A binder for this site on the toxin YoeB from Candidatus Uhrbacteria bacterium has to solve two chemical problems at once. A short strand and the loop before it offer backbone groups for hydrogen bonding, while the helices alongside mix greasy side chains with charged ones. Covering the grease without stranding a charge is the challenge for our 126-residue nanobody. Every structure and binding call here is predicted, not measured.

The target: MPPEILRITEKKHIIPYLEARQLMQQYEKVKAQLLSGDTFRTSFKELNPQNSGIWSFRINKQFRAHSIFNGNTLRVYKIDNHQ

The starting nanobody: QVQLVESGGGLVQAGGSLRLSCAVSGRTLSNFDGGWFRQAPGKEREFVATITWFKPRTLYADSVKGRFTISRDTAKNMVFLQMNSLKIEDTALYYCAVTFAISKEFDTEESDYQYWGQGTQVTVSS

Predicted starting complex, target first:
């Protein structure tokens, strides 16, 4: 089971990347869902291999975020395009 | 680049009111937590008030509770501090602070905040 998400942070370049692709409104909505504990609608899951410590969540059909925990802080470090 | 600009400080008589404003620029996100801190001469900077972005809630230092109100205008990316019933002890340099590392809990420590304004002086006279 993942830690409860109490705070969300981003690496320096994440927000500019999302802004450039007009993804910020969708990303803000997904952050609110994560803070509410909605792991289903966000498809929040740990990536392979088992116990990688890397968690992904969906921004939309095309983009996912990759993240890691530090305690109860989820740090987004990469945006992945499923194309 | 993210910049915070405070305004609204000044000289006011005890019992009076001031409204501080903080304009947040350099990013298009409304997705930030806001706070106010203050520092009197010779003292450490102290927490005054905070407002969260997520299901917005406010928290105040005991010394200002009931007299100060933090608020925000998300459309204009502004944070405010309404200060009523001012006391001589409220004299300080007031700093606006924000973090885009939004939280479900209250941000009451300096280390919770990423960006800081230069401060605006509030002086309360008898």
């Amino acid at each position: 089971m993942p830690p409860e998400i109490l705070r969300i942070t981003e690496k320096k370049h994440i927000i500019p990347y999302l802004e450039a692709r007009q993804l910020m409104q969708q990303y803000e909505k997904v952050k609110a869902q994560l803070l509410s504990g909605d792991t289903f609608r966000t498809s929040f899951k740990e990536l392979n291999p088992q116990n990688s410590g890397i968690w992904s969540f969906r921004i939309n059909k095309q983009f996912r975020a990759h993240s890691i925990f530090n305690g109860n802080t989820l740090r987004v470090y990469k945006i992945d395009n499923h194309q | 680049q993210v910049q915070l600009v405070e305004s609204g400080g000044g000289l006011v008589q005890a019992g009076g009111s001031l409204r501080l404003s903080c304009a947040v620029s350099g990013r298009t996100l409304s997705n930030f937590d806001g706070g106010w801190f203050r520092q009197a001469p010779g003292k450490e900077r102290e927490f005054v008030a905070t407002i969260t972005w997520f299901k917005p809630r406010t928290l105040y230092a005991d010394s200002v509770k009931g007299r100060f109100t933090i608020s925000r205008d998300t459309a204009k990316n502004m944070v405010f501090l309404q200060m009523n019933s001012l006391k001589i002890e409220d004299t300080a340099l007031y700093y606006c602070a924000v973090t885009f590392a939004i939280s479900k809990e209250f941000d009451t420590e300096e280390s919770d905040y990423q960006y800081w304004g230069q401060g605006t002086q509030v002086t309360v006279s008898s």

Numbering runs sequentially along each chain, with no antibody scheme. At the start, the binder's CDR3 loop lies along the target's strand, while CDR1 and CDR2 rest on the helices. Mutations are always in the binder, and each variant is made from the running best and compared with it.

## Phe100→Glu

Phe100→Glu gets a strongly unfavorable call for predicted binding. The original CDR3 ring only grazes the target's Ile8, Glu10 and Lys31, yet the variant has no reliable docked structure. A negative charge near Glu10 may be unwelcome, or the ring may help shape its own loop.

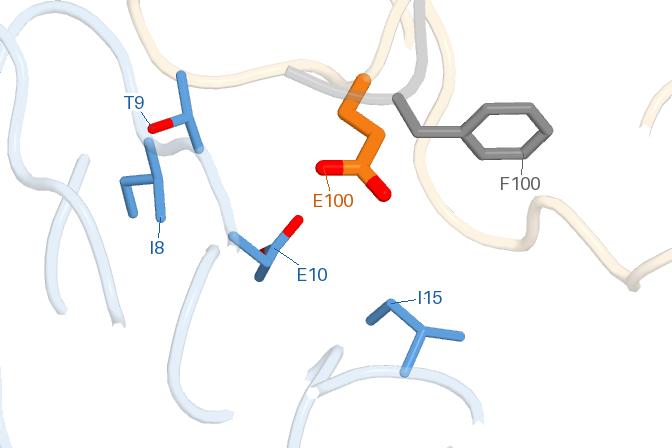
Phe100→Glu overlaid on the earlier pose near target Ile8, Thr9, Glu10 and Ile15, with the old side chain gray, the new one orange and the target's residues blue. Throughout, dashed lines are the polar contacts of just the one model drawn; only those that persist from model to model count as bonds in the text.

## Ala101→Asp

With Ala101→Asp, the binder is expected to bind far less tightly. The alanine sits against the target's Arg7 and Thr9 and hydrogen-bonds to Arg7 through its own backbone. Aspartate might seem a natural partner for arginine, but no convincing complex emerges, perhaps because this spot is too confined for a carboxylate.

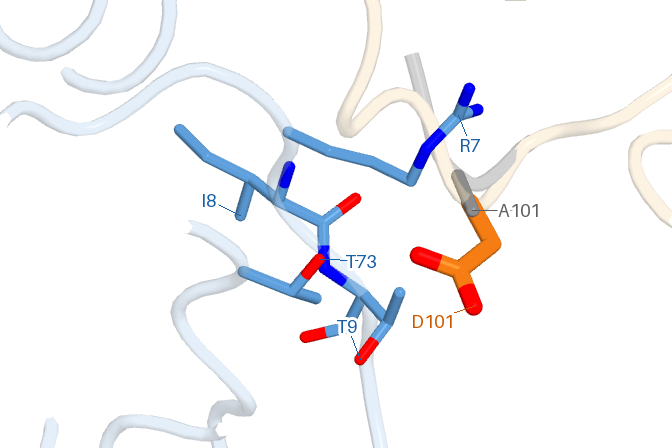
Ala101→Asp overlaid on the earlier pose, with target Arg7, Ile8, Thr9 and Thr73.

## Ser30→Ala

For Ser30→Ala, the predicted outcome is essentially unchanged affinity. Both side chains at this CDR1 position merely brush the target's Glu28, so the hydroxyl seems dispensable. Elsewhere, binder Trp53 gains contact with Glu28, and binder Glu105 leaves the target's Leu6. The starting design stays the running best.

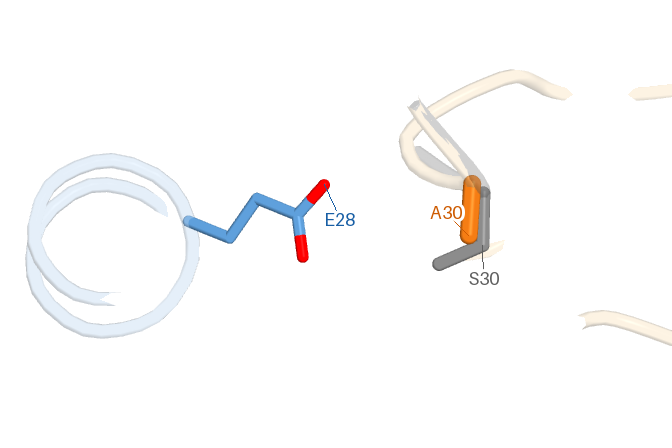
Ser30→Ala beside target Glu28.

## Phe54→Leu

Carrying Phe54→Leu, the binder is greatly impaired in modelled binding. This CDR2 phenylalanine covers the target's Ala32, Leu35 and Ser36 at the end of a helix, and with leucine the model cannot place the binder with confidence. Leucine is also greasy, so what is missing is probably the ring's reach and flat face.

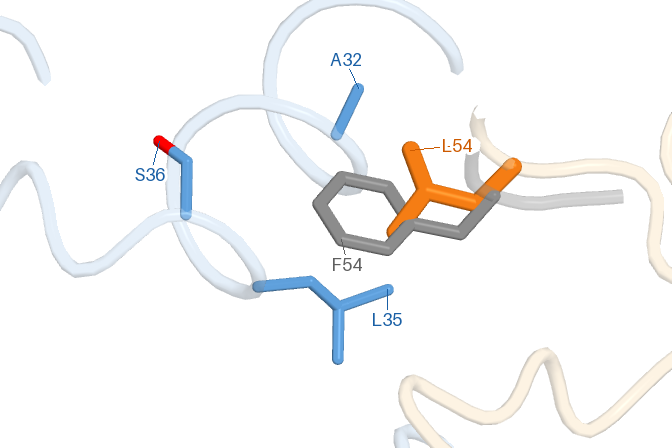
Phe54→Leu with target Ala32, Leu35 and Ser36.

## Ser103→Arg

The prediction for Ser103→Arg is strongly unfavorable. The CDR3 serine hydrogen-bonds to the backbone of the target's Leu6 and nestles against Arg7. The variant finds no dependable binding mode, plausibly because it forces a long, positive side chain up against another arginine.

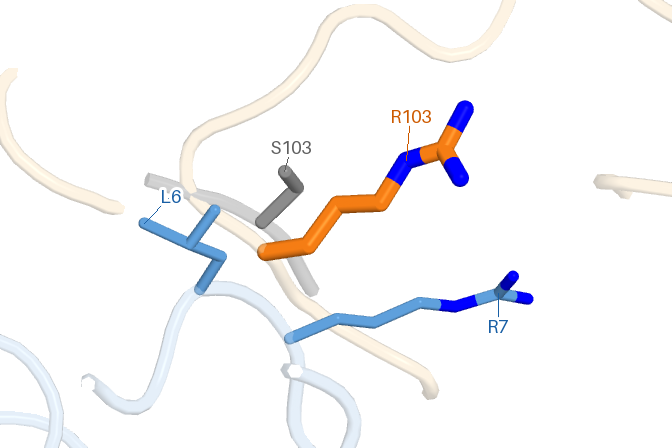
Ser103→Arg with target Leu6 and Arg7.

## Asn31→Tyr

With Asn31→Tyr, the binder is predicted to hold the target less tightly. The CDR1 asparagine rests on the target's Glu28 and hydrogen-bonds to Lys31. Tyrosine keeps the Glu28 contact and reaches Met24 but gives up the hydrogen bond, and the extra nonpolar contact apparently does not repay that loss.

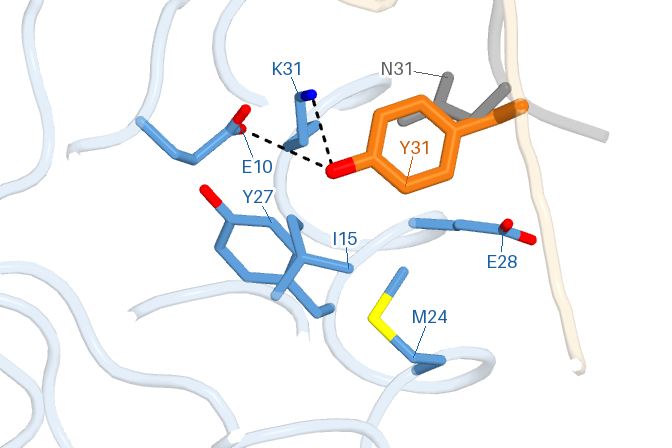
Asn31→Tyr among target Glu10, Ile15, Met24, Tyr27, Glu28 and Lys31.

## Glu105→Pro

For Glu105→Pro, the forecast is a large loss of affinity. The glutamate leans on the target's Leu6, while the proline variant yields no trustworthy complex. That contact vanished harmlessly with Ser30→Ala, so the backbone is the likelier explanation. Proline's rigid ring may distort CDR3 right beside binder Lys104, which pairs with the Leu6 backbone and forms a salt bridge to the target's Glu4.

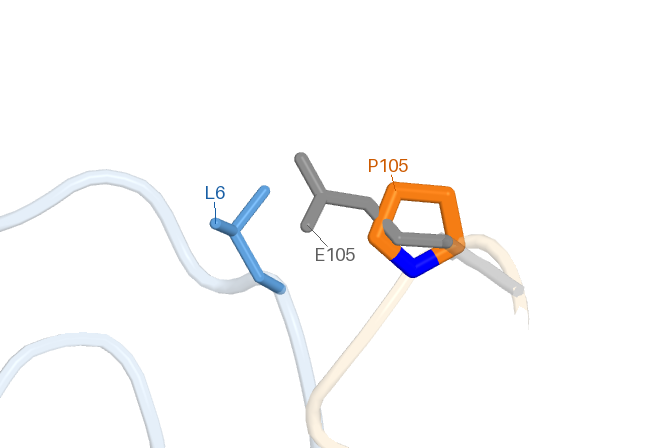
Glu105→Pro overlaid on the earlier pose beside target Leu6.

## Ser30→Tyr

Carrying Ser30→Tyr, the binder is about level with the running best in predicted binding. Where serine skimmed the target's Glu28, tyrosine lies against Met24, and binder Trp53 picks up Glu28. However, binder Leu29 loses Met24, and binder Ile102 loses the target's Lys31 and Leu35. The gains and losses seem to cancel, and the mutation is not kept.

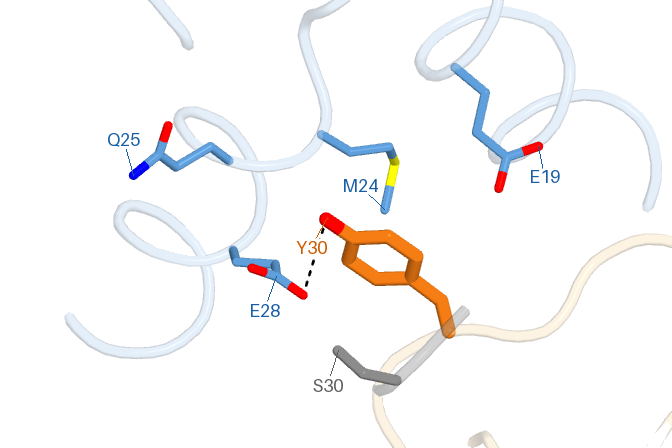
Ser30→Tyr, with the old binder overlaid on the new pose, near target Glu19, Met24, Gln25 and Glu28.

## Phe100→Ile

Phe100→Ile draws an unfavorable computed call. Like the ring, isoleucine makes only glancing contact with the target's Ile8 and Glu10, and it no longer brushes Lys31. Binder Ala101 slips off the target's Thr9, while Trp53 gains Glu28. Isoleucine does less harm than glutamate did, suggesting that this position wants a nonpolar side chain and prefers the aromatic one.

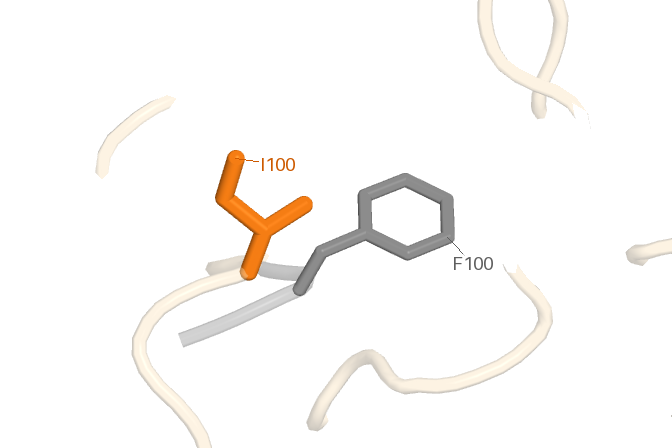
Phe100→Ile, with no target residue close enough to be drawn.

## Ile102→Val

With Ile102→Val, the binder is predicted to grip the target more tightly. Valine preserves this CDR3 position's backbone pairing with the target's Ile8 but sheds isoleucine's contacts with Lys31 and Leu35. Binder Trp53 now lies on the target's Glu28 and Lys31, while binder Ser103 eases off Arg7. Removing one methyl group may let the neighboring tryptophan settle against the helix. This variant becomes the running best.

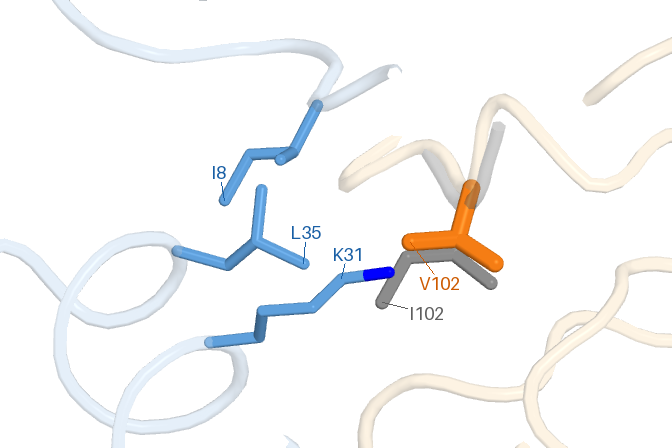
Ile102→Val with target Ile8, Lys31 and Leu35.

## Ala101→Asp, with Val102

For Ala101→Asp on the new running best, the predicted outcome is a steep drop in affinity. Here alanine still touches the target's Arg7 and bonds to it through the backbone, and aspartate again leaves the binder without a credible pose. Trimming the neighboring side chain evidently does not make the charge easier to accommodate.

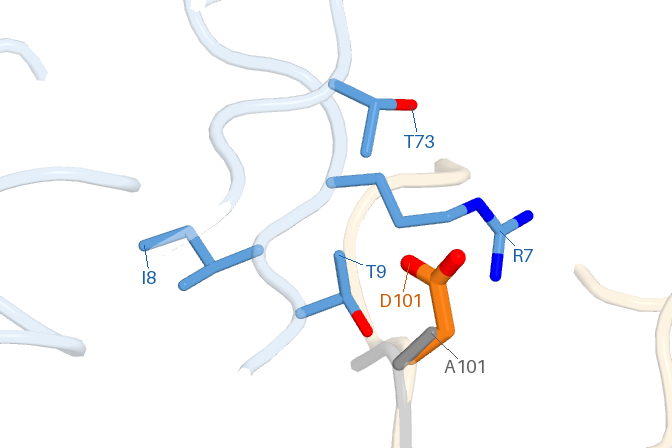
Ala101→Asp overlaid on the Val102 design's pose, with target Arg7, Ile8, Thr9 and Thr73.

## Thr99→Ile

Carrying Thr99→Ile, the binder fares far worse in modelled binding. Either side chain at this CDR3 position hardly reaches the target's Arg7, and the only other change is that binder Ser103 regains contact with that arginine. The contacts do not explain so large a loss.

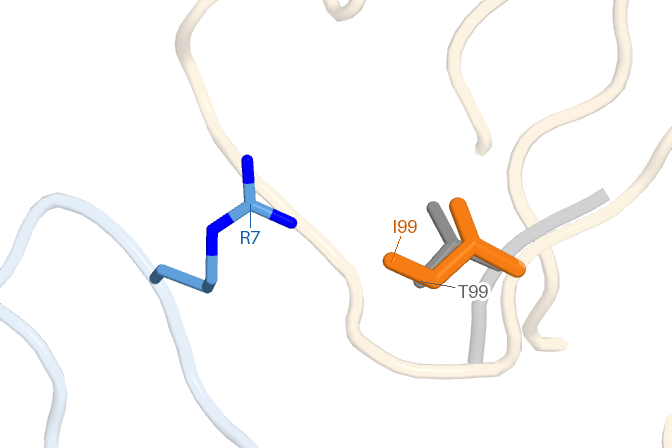
Thr99→Ile near target Arg7.

## Ser30→Gly

The computed verdict on Ser30→Gly is strongly favorable. Glycine itself does little, trading serine's faint contact with the target's Glu28 for a faint one with Ile15, but its neighbors shift. Binder Thr28 gives up its hydrogen bond to the target's Glu19 and settles on Ile15 and Pro16, while binder Asn31 gains a hydrogen bond to Glu28. In CDR3, Ala101 loses its packing against Arg7, and Ser103 its bond to the Leu6 backbone.

Glycine allows backbone angles that other residues disfavor, which probably lets CDR1 fit the helices better. The running best now carries Ser30→Gly + Ile102→Val.

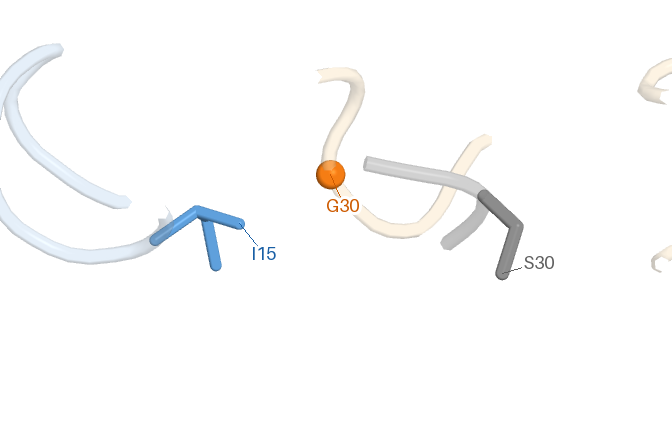
Ser30→Gly, with the old binder overlaid on the new pose, near target Ile15.

## Phe54→Leu, with Gly30 and Val102

With Phe54→Leu in this background, the binder is expected to bind much more weakly. This time the complex can be modelled, and leucine reaches only the target's Ala32, leaving Leu35 and Ser36. CDR1 also loosens, as Thr28 comes off Ile15 and Pro16 and Asn31 loses its bond to Glu28. The ring may therefore steady the binder's whole seat on the helices.

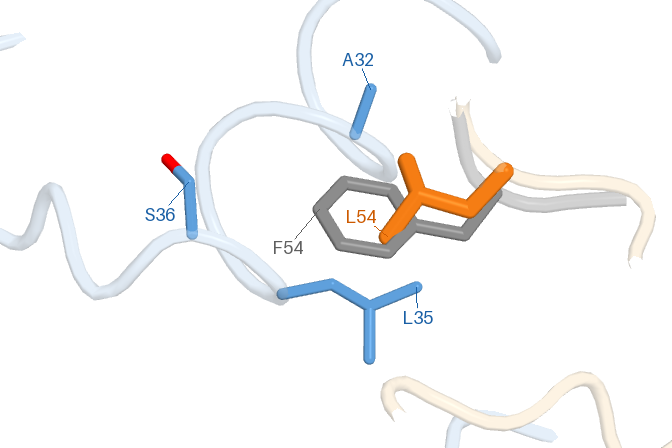
Phe54→Leu in the Gly30 and Val102 design, with target Ala32, Leu35 and Ser36.

## Val102→Ser

For Val102→Ser, the prediction is a major loss of affinity. In the running best, valine pairs with the backbone of the target's Ile8 and once more touches Lys31. Serine could in principle make the same backbone bond, yet no firm pose results. Valine and isoleucine are both nonpolar and favor an extended strand, and serine probably falls short in both respects.

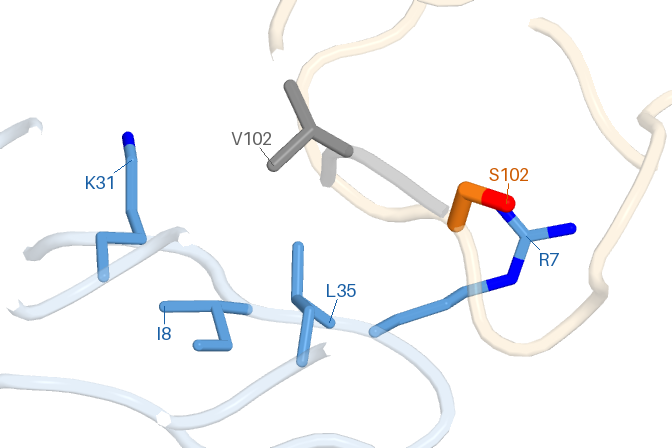
Val102→Ser overlaid on the earlier pose, with target Arg7, Ile8, Lys31 and Leu35.

## Ala101→Gly

Carrying Ala101→Gly, the binder is severely weakened in predicted binding, although the backbone bond to the target's Arg7 survives. Some older contacts return: binder Thr28 with Glu19, Leu29 with Met24 and Ser103 with the Leu6 backbone. Meanwhile, Thr28 leaves the target's Ile15 and Pro16, and Asn31 no longer presses on Lys31. Extra flexibility may be costly in a segment that has to lie along a strand.

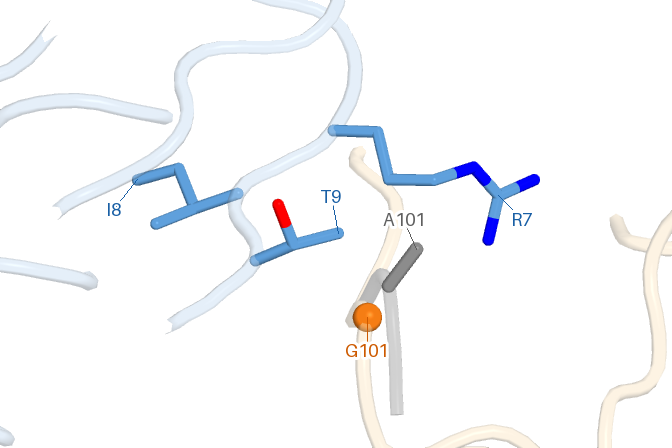
Ala101→Gly with target Arg7, Ile8 and Thr9.

## Gly30→Ala

Gly30→Ala is predicted to be unfavorable for binding. Glycine grazed the target's Ile15, whereas alanine makes no lasting contact. Binder Thr28 loses Ile15 and Pro16, and binder Asn31 loses its packing on Lys31. Since serine, alanine and tyrosine performed alike earlier, the advantage here seems to come from having no side chain at all.

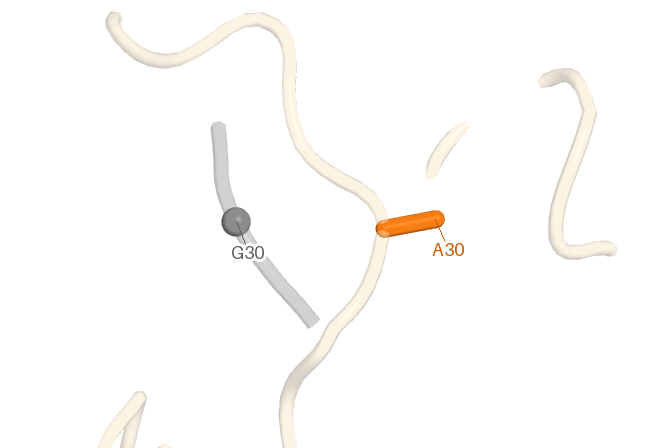
Gly30→Ala, with the old binder overlaid on the new pose and no target residue close enough to be drawn.

## The resulting design

The best design overall carries Ser30→Gly + Ile102→Val. It is predicted to bind far better than the starting nanobody, with a confidently modelled interface.

Its sequence: QVQLVESGGGLVQAGGSLRLSCAVSGRTLGNFDGGWFRQAPGKEREFVATITWFKPRTLYADSVKGRFTISRDTAKNMVFLQMNSLKIEDTALYYCAVTFAVSKEFDTEESDYQYWGQGTQVTVSS

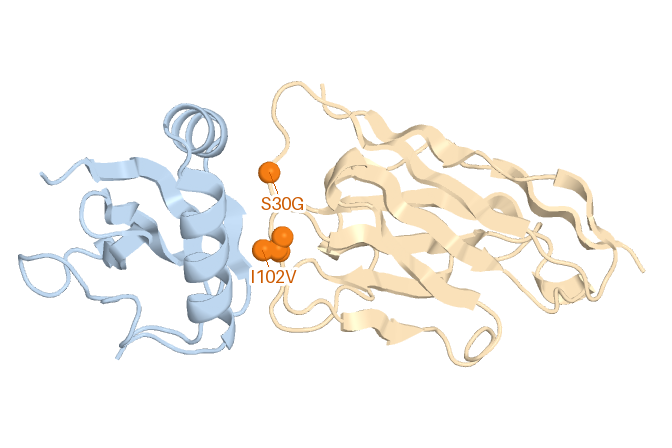
The whole final complex, with the target pale blue, the binder pale orange and the side chains that differ from the start shown as orange spheres.

## What this target wants

Along the strand, the predictions favor a CDR3 that binds through its backbone, with binder Phe100, Ala101, Val102 and Lys104 hydrogen-bonding to the target's Thr9, Arg7, Ile8 and Leu6, respectively. They prefer threonine at 99, an aromatic ring at 100, alanine's small methyl at 101, a compact branched hydrophobe at 102 and serine at 103. Salt bridges join binder Lys104 to the target's Glu4, and binder Asp107 and Asp112 to Arg7, though these positions were never varied.

On the helices, the predictions favor broad aromatic cover, with binder Phe54 over the target's Ala32, Leu35 and Ser36 and the unvaried Trp53 beside it. In CDR1, they favor a small polar residue at 31, where asparagine bonds to the target's Glu28 and Lys31, and glycine at 30, which appears to let Thr28 rest on Ile15 and Pro16.

The changes to avoid, by these predictions, are new charges at binder positions 100, 101 and 103, proline at 105, serine at 102, isoleucine at 99 or 100, tyrosine at 31 and leucine at 54. Glycine's modelled benefit is local: it helps at 30 in CDR1 and hurts at 101, where the binder follows the target's strand.